How does a small helical protein grip a surface where greasy aromatic rings sit among flexible loops and acidic side chains? It must cover the rings without leaving nearby polar groups short of partners. That is the problem posed by this site on a lipocalin/cytosolic fatty-acid binding domain-containing protein from Dikarya.

Target sequence: MRPSLATFLLSGVLASSAVPSTWDGECFYPAADIGFELDSYLGRWYQVAGTIAPFTAGCKCIFAEYQLNDNGTVQVNNTCEAQGAPVNILGSAAPAHPSYGAAGVFRVQFPGQPGPSCHGPNYIVQDYTGDVAIVQSNNFSTLFVLSREQRPPAAVLDAWIERAGLLGSDLKQVVKTDQEGCAFT

Starting binder, 71 residues: MDKEQKKRPLEDIREAIIKGDKEKLKKLFLVIKHAGLEEEFIEILEELIEKGYDEEKIEDAAELYLESLEQ

Predicted complex (target, then binder):
């Protein structure tokens, strides 16, 4: 009737195998969360902590919106509030080559900005609960802590920042994102 | 990383030390940390000393590695 316990365990192990970290001769790619599911990842995410990027420097109320395109890529719309006005940039995320792992690895590009310098993914969902995502780059150069909730409790945010550190991020480079008094969210 | 996957980064570590490629070494230190290759890195340094490679480059690599542990 049912698969034996051994069959079930083997199936579970294959289905839950971690995507290993990789070195491709030029860049190091942290392992992605095997539990990532794109359908549940689409929509809006608030950045609640992360490294400071040139596009978002001096911004508050940073959020991303992800929508699936017809060709299987993901539209990336990153928005923030600068001096009381919304500023956004549109880009795209393509799945990275399967040799880099599971479904949570992408190559993200924005028009008018340098493309990824490494051959593999620059967007790696390192830990994903459905409500919070830790998004890491190759070589640990950038970090985003994304939350479905715009202003999670401080203890929850602190725990996720600590988790990012345990996963390899340099916490000295991580700042909490200002999500207070947002005109457009 | 399994034994076969660890061969490429070990070869790249050796080459980066010999060439004095500090930027590549910094990336390879991430591999050492996350793949548990610390003992192998020390063995490579010892091998290169024994074989008479450029001591300044070997010392630079060792110093960079120690600096990476402080961060």
């Amino acid at each position: 009737m049912r698969p034996s316990l051994a069959t079930f365990l083997l199936s579970g192990v294959l289905a839950s195998s971690a995507v290993p970290s990789t070195w491709d001769g030029e860049c190091f790619y942290p392992a992605a969360d095997i539990g990532f599911e794109l359908d549940s990842y689409l929509g809006r995410w608030y950045q609640v902590a992360g490294t400071i990027a040139p596009f978002t420097a001096g911004c508050k109320c940073i959020f991303a919106e992800y929508q699936l395109n017809d060709n299987g890529t993901v539209q990336v719309n990153n928005t923030c509030e600068a001096q009381g006005a919304p500023v956004n940039i549109l880009g795209s995320a393509a799945p990275a080559h399967p040799s880099y792992g599971a479904a949570g690895v992408f190559r993200v590009q924005f028009p008018g900005q340098p493309g990824p310098s490494c051959h593999g993914p620059n967007y790696i969902v390192q830990d994903y609960t459905g409500d919070v995502a830790i998004v890491q780059s190759n070589n640990f150069s950038t970090l985003f802590v994304l939350s479905r909730e715009q202003r999670p409790p401080a203890a929850v945010l602190d725990a996720w920042i600590e988790r990012a550190g345990l996963l390899g991020s340099d916490l000295k480079q991580v700042v909490k994102t200002d999500q207070e008094g947002c005109a457009f969210t | 990383m399994d034994k076969e996957q660890k061969k490429r980064p070990l070869e790249d570590i050796r080459e980066a030390i010999i060439k004095g490629d500090k930027e590549k070494l910094k990336k390879l230190f991430l591999v050492i940390k996350h793949a548990g290759l610390e003992e192998e890195f020390i063995e490579i340094l010892e091998e290169l000393i024994e074989k008479g490679y450029d001591e300044e480059k070997i010392e630079d690599a060792a110093e960079l590695y120690l600096e990476s542990l402080e961060q």

Every structure and outcome here is a computational prediction, untested by experiment. Each design is made from, and compared with, the best binder so far, called the parent sequence. All replacements are in the binder.

## Design 1: Asp12 and Val31

In p.Asp12Leu + p.Val31Pro, the outgoing aspartate of helix 1 hydrogen-bonds to target Trp23, and the valine of helix 2 rests against target Trp23 and Phe28. The pair is expected to reduce affinity sharply, and no reliable binding pose emerges. Leucine's side chain cannot hydrogen-bond and proline can distort a helix, so either could be responsible.

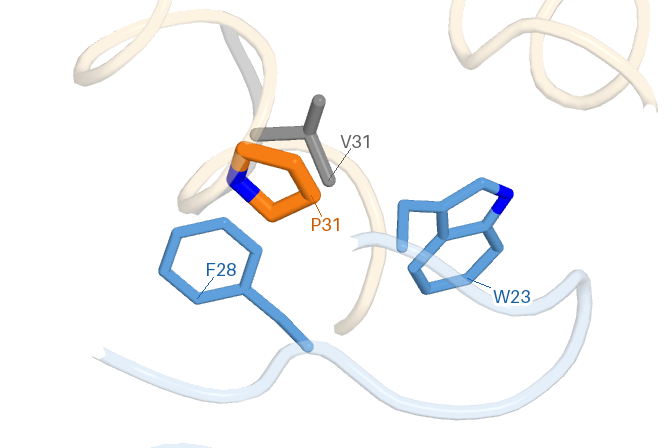
Close-up of p.Val31Pro by target Trp23 and Phe28, the variant overlaid on the earlier pose, with the old side chain gray, the new one orange and target residues blue. In every panel, a dashed line is a polar contact in that particular model; the text follows the consensus of the predictions, so the two can differ.

## Design 2: Asp12 and Leu30

The combination p.Asp12His + p.Leu30Met alters the same hydrogen-bonding aspartate and a helix 2 leucine lying against target Phe28 and Asn139. It is predicted to be very harmful. The binder cannot be placed with confidence, and the two effects cannot be separated.

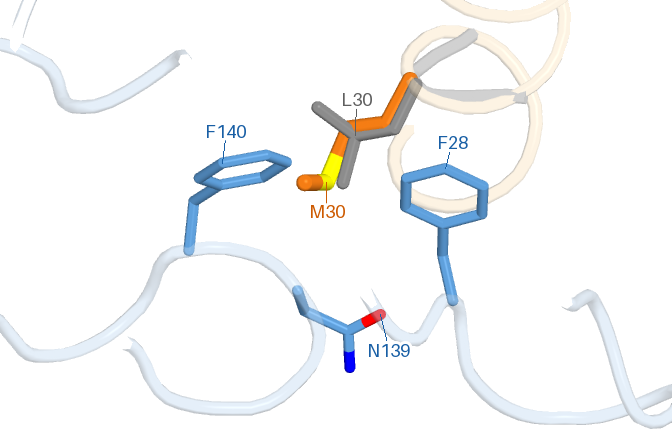
p.Leu30Met near target Phe28, Asn139 and Phe140, with the variant overlaid on the earlier pose.

## Design 3: Leu28

Binder Leu28, in helix 2, leans on target Trp23. The replacement p.Leu28Phe is expected to reduce affinity greatly, leaving no dependable pose. Both side chains are hydrophobic, so this spot may need leucine's particular size and shape.

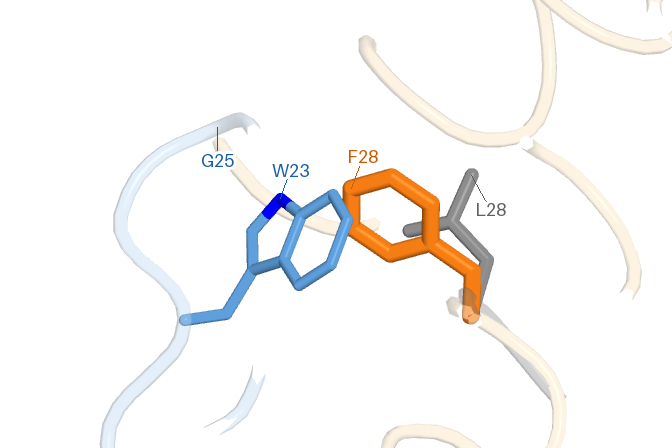
p.Leu28Phe near target Trp23 and Gly25, with the variant overlaid on the earlier pose.

## Design 4: Val31

Here p.Val31Pro is made alone, at the valine touching target Trp23 and Phe28. It is expected to enhance affinity greatly, and this design becomes the parent sequence.

Proline keeps both aromatic partners. Elsewhere, binder Met1 gains contact with target Ser21, binder Arg8 reaches target Trp23, and binder Glu55 hydrogen-bonds to the backbone of target Met1. Proline rings often sit well against aromatic faces, and this one may also reshape helix 2 favorably. The comparison points to p.Asp12Leu as the liability in design 1.

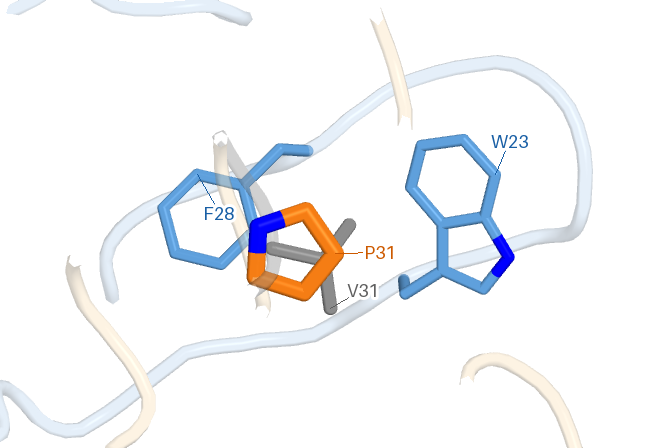
p.Val31Pro by target Trp23 and Phe28, with the old binder overlaid on the new pose.

## Design 5: Glu56

The replacement p.Glu56Asp shortens a helix 4 side chain that has no consistent target contact. The prediction is that it is harmful, although a backbone hydrogen bond to target Arg2 appears. The contacts do not explain this; aspartate's poorer helix-forming tendency may contribute.

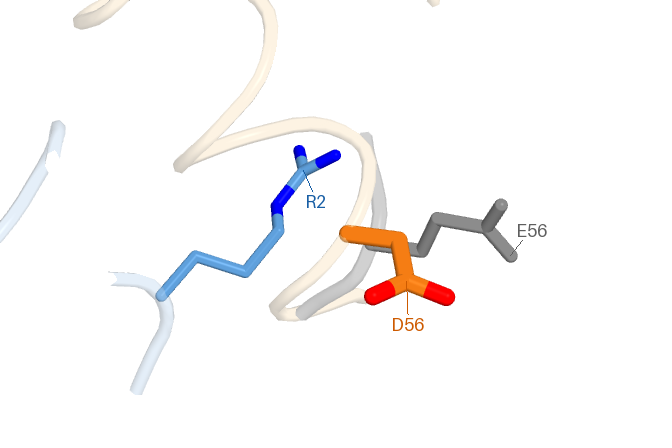
p.Glu56Asp beside target Arg2.

## Design 6: His34

Binder His34, in helix 2, nestles against target Phe28, Phe140 and Gly168 and shares a backbone-to-backbone hydrogen bond with target Val19. With p.His34Asn, affinity is expected to fall steeply, and no trustworthy pose remains. Asparagine can mimic some of histidine's hydrogen bonding, but probably cannot cover the phenylalanines as a ring does.

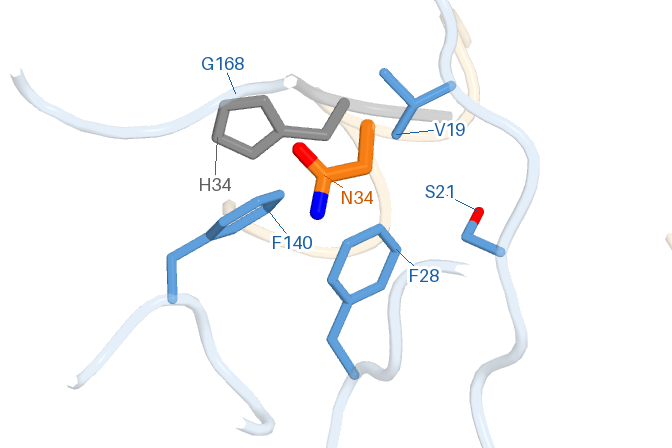
p.His34Asn among target Val19, Ser21, Phe28, Phe140 and Gly168, with the variant overlaid on the earlier pose.

## Design 7: Met1 and Glu59

In p.Met1Leu + p.Glu59Leu, the binder's original methionine lies along target Ser21, Thr22 and Trp23, while its helix 4 glutamate touches target Met1 and hydrogen-bonds to the Arg2 backbone. Together the replacements are predicted to be very harmful.

Binder Leu1 contacts target Pro20 instead, and binder Leu59 meets target Leu5. Binder His34 gains a hydrogen bond to the target Gly168 backbone, but other contacts vanish, including binder Lys27 with target Trp23. The new greasy contacts apparently do not repay the losses, though neither replacement can be singled out.

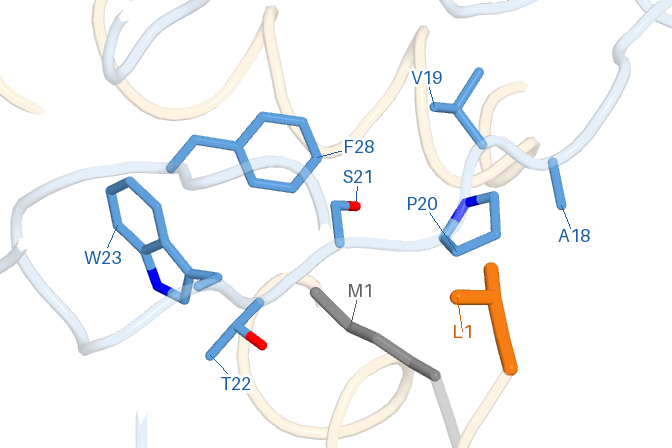
p.Met1Leu beside the target stretch from Ala18 to Trp23, and target Phe28.

## Design 8: Met1 and Gly36

The pair p.Met1His + p.Gly36Leu changes that same methionine and a loop glycine that grazes target Ser16 and Ala18. A large drop in affinity is expected, with no credible pose. Histidine may fit the methionine's place poorly, or the loop may need glycine's flexibility.

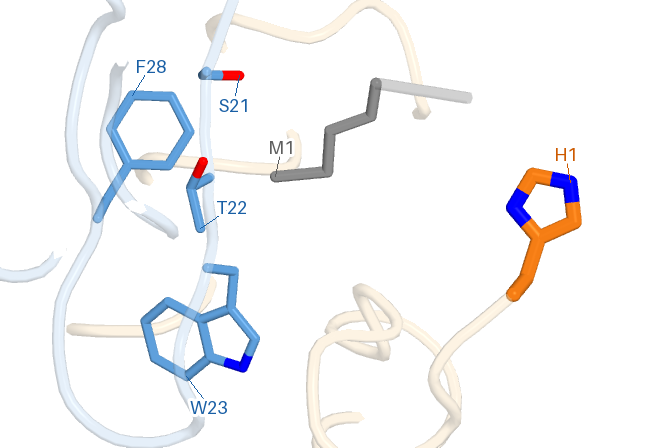
p.Met1His near target Ser21, Thr22, Trp23 and Phe28, with the variant overlaid on the earlier pose.

## Design 9: Asp12 and His34

With p.Asp12Gln + p.His34Asn, the binder exchanges both its hydrogen-bond partner for target Trp23 and its ring against target Phe28 and Phe140. This is predicted to be very harmful, and the pose is uncertain. Since p.His34Asn does as much alone, little is learned about glutamine.

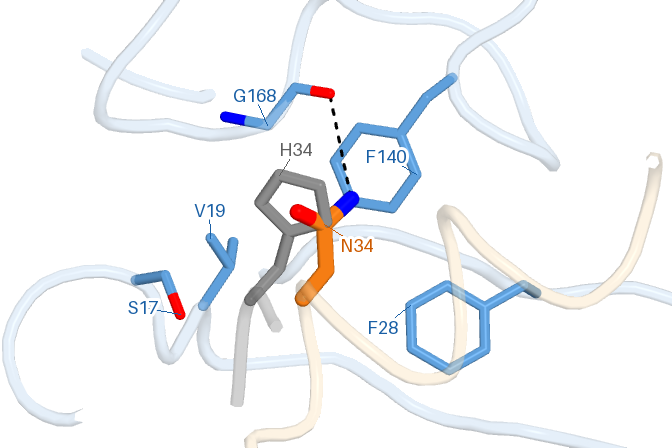
p.His34Asn among target Ser17, Val19, Phe28, Phe140 and Gly168.

## Design 10: His34

The replacement p.His34Thr puts a small, branched side chain where histidine meets the target's phenylalanines and Gly168. It is expected to reduce affinity severely, and no convincing complex forms. Like asparagine, threonine is polar but ringless, which suggests that polarity is not enough here.

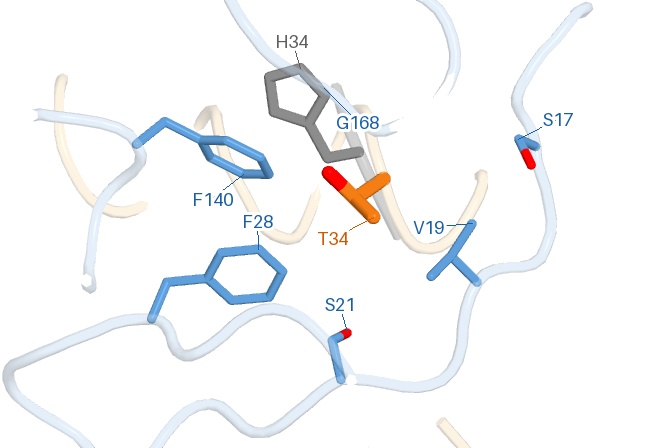
p.His34Thr among target Ser17, Val19, Ser21, Phe28, Phe140 and Gly168.

## Design 11: Lys27

Binder Lys27, in helix 2, touches target Trp23 and forms a salt bridge with target Glu26. Making p.Lys27Tyr is predicted to be harmful. Tyrosine keeps the tryptophan contact and adds target Asn139, but the salt bridge goes, as does the bond from binder Glu55 to target Met1. Charge pairing seems more valuable here than extra packing.

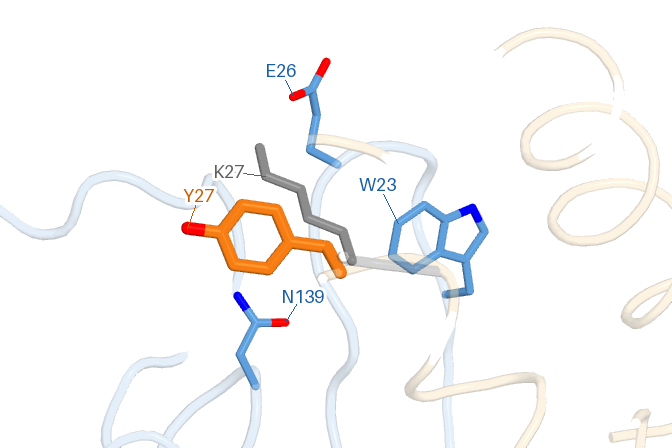
p.Lys27Tyr near target Trp23, Glu26 and Asn139.

## Design 12: Leu28

The binder leucine against target Trp23 is changed by p.Leu28Tyr. Affinity is expected to drop sharply, and the binder finds no reliable placement. As with phenylalanine, a broad, rigid ring probably does not fit where leucine does.

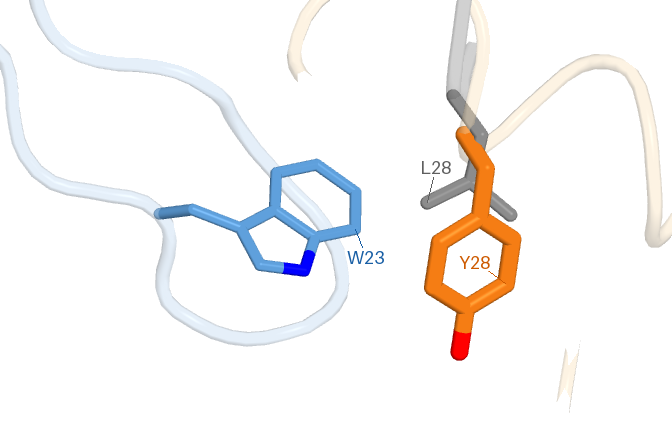
p.Leu28Tyr beside target Trp23.

## Design 13: Leu30 and Leu69

In p.Leu30Phe + p.Leu69Lys, the first leucine contacts target Phe28 and Asn139, while the second, in helix 4, has no lasting target partner. The pair is predicted to be helpful and is carried into the parent sequence.

Binder Phe30 keeps both contacts and adds target Phe140, while binder Lys69 only brushes target Val13, Leu14 and Ala15. Some contacts lapse, including binder Lys27 with target Trp23 and binder Glu55 with target Met1. A larger aromatic cluster is a plausible explanation, but the lysine may contribute too.

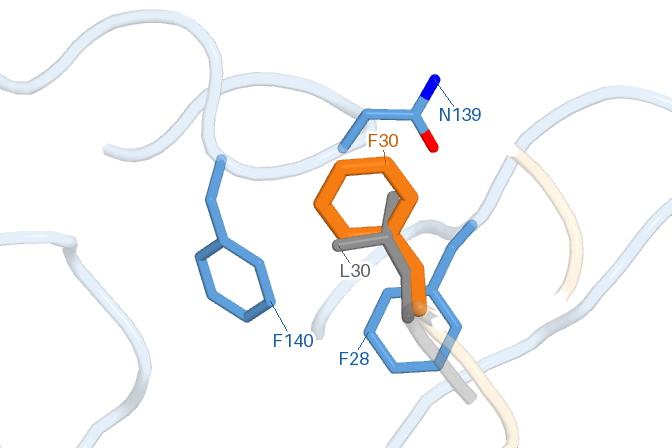
p.Leu30Phe by target Phe28, Asn139 and Phe140.

## Design 14: Leu28

The replacement p.Leu28Gln puts an amide in place of the leucine next to target Trp23. It is expected to reduce affinity greatly. Glutamine still touches the tryptophan and binder Arg8 gains contact with target Asp24, but binder Lys24 and Gln71 lose hydrogen bonds to target Gly25 and Lys172, respectively. Alongside the aromatic variants, this suggests that the position needs both leucine's shape and its nonpolar surface.

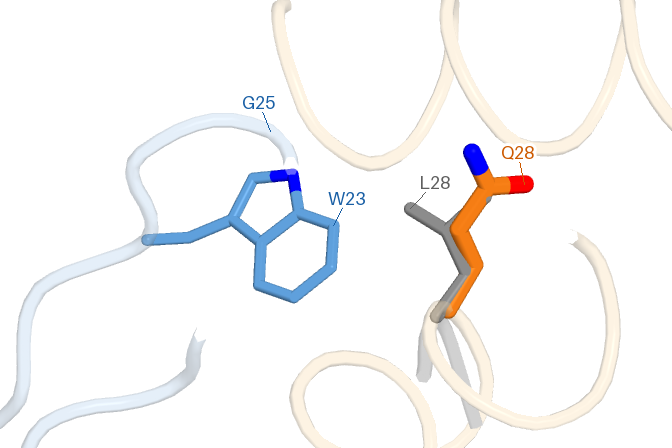
p.Leu28Gln near target Trp23 and Gly25.

## Design 15: Phe30

Binder Phe30 spans target Phe28, Asn139 and Phe140, and p.Phe30Ala trims it to a methyl group. The change is predicted to be very harmful, with no dependable pose. Hydrophobic bulk appears necessary here, although this does not show that phenylalanine alone outperforms leucine.

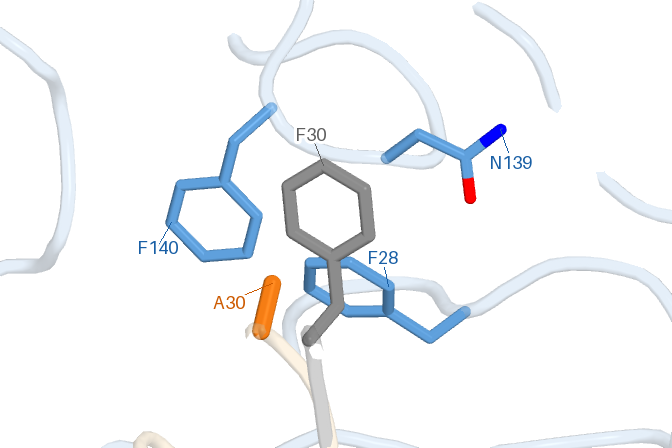
p.Phe30Ala by target Phe28, Asn139 and Phe140.

## Design 16: Glu67

The replacement p.Glu67Lys reverses a helix 4 charge that makes no steady contact with the target. It is expected to reduce affinity. The lysine finds no partner either, while binder Lys27 regains target Trp23 and binder Glu38 touches target Val13. These contacts leave the decline unexplained.

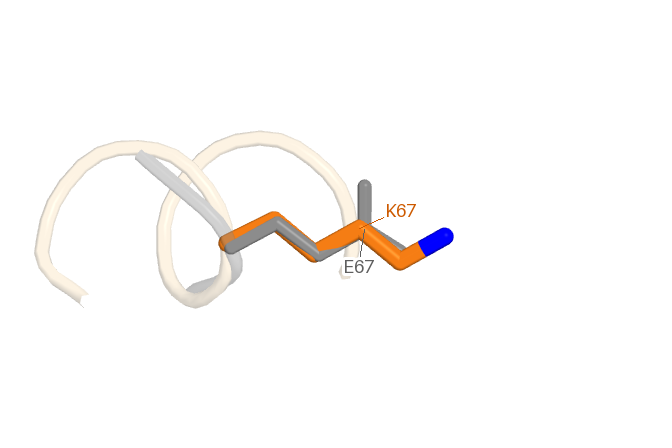
p.Glu67Lys, with no target residue close enough to be drawn.

## What this target asks of a binder

The best binder is design 13, carrying p.Leu30Phe + p.Val31Pro + p.Leu69Lys. It is expected to bind much more strongly than the starting design, and its interface is modelled with confidence.

Final sequence: MDKEQKKRPLEDIREAIIKGDKEKLKKLFFPIKHAGLEEEFIEILEELIEKGYDEEKIEDAAELYLESKEQ

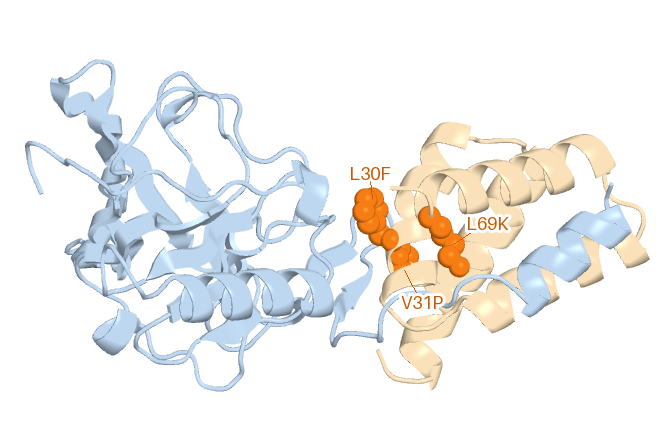
The whole final complex, with the target pale blue, the binder pale orange and side chains that differ from the start as orange spheres.

The predictions favor a binder whose helix 2 fits closely around target Trp23, Phe28 and Phe140. That means leucine at binder position 28, a bulky hydrophobic residue such as phenylalanine at 30, proline at 31 and the histidine ring at 34. Proline has the clearest support as a gain, because it is tested alone.

Around this core, they favor a positive charge at binder position 27 to pair with target Glu26, and an aspartate at 12 to hydrogen-bond with target Trp23. Binder Met1, on the target's Ser21 to Trp23 strand, and binder Glu59, paired with target Arg2, also seem worth keeping, though these two and Asp12 are only ever changed alongside other residues.

The predictions disfavor aromatic or polar side chains at binder position 28, small ones at 30 or 34, and trading the salt bridge at 27 for packing. They also caution against treating helix 4 as free to change, since replacing Glu56 or Glu67 is expected to reduce affinity although neither steadily touches the target.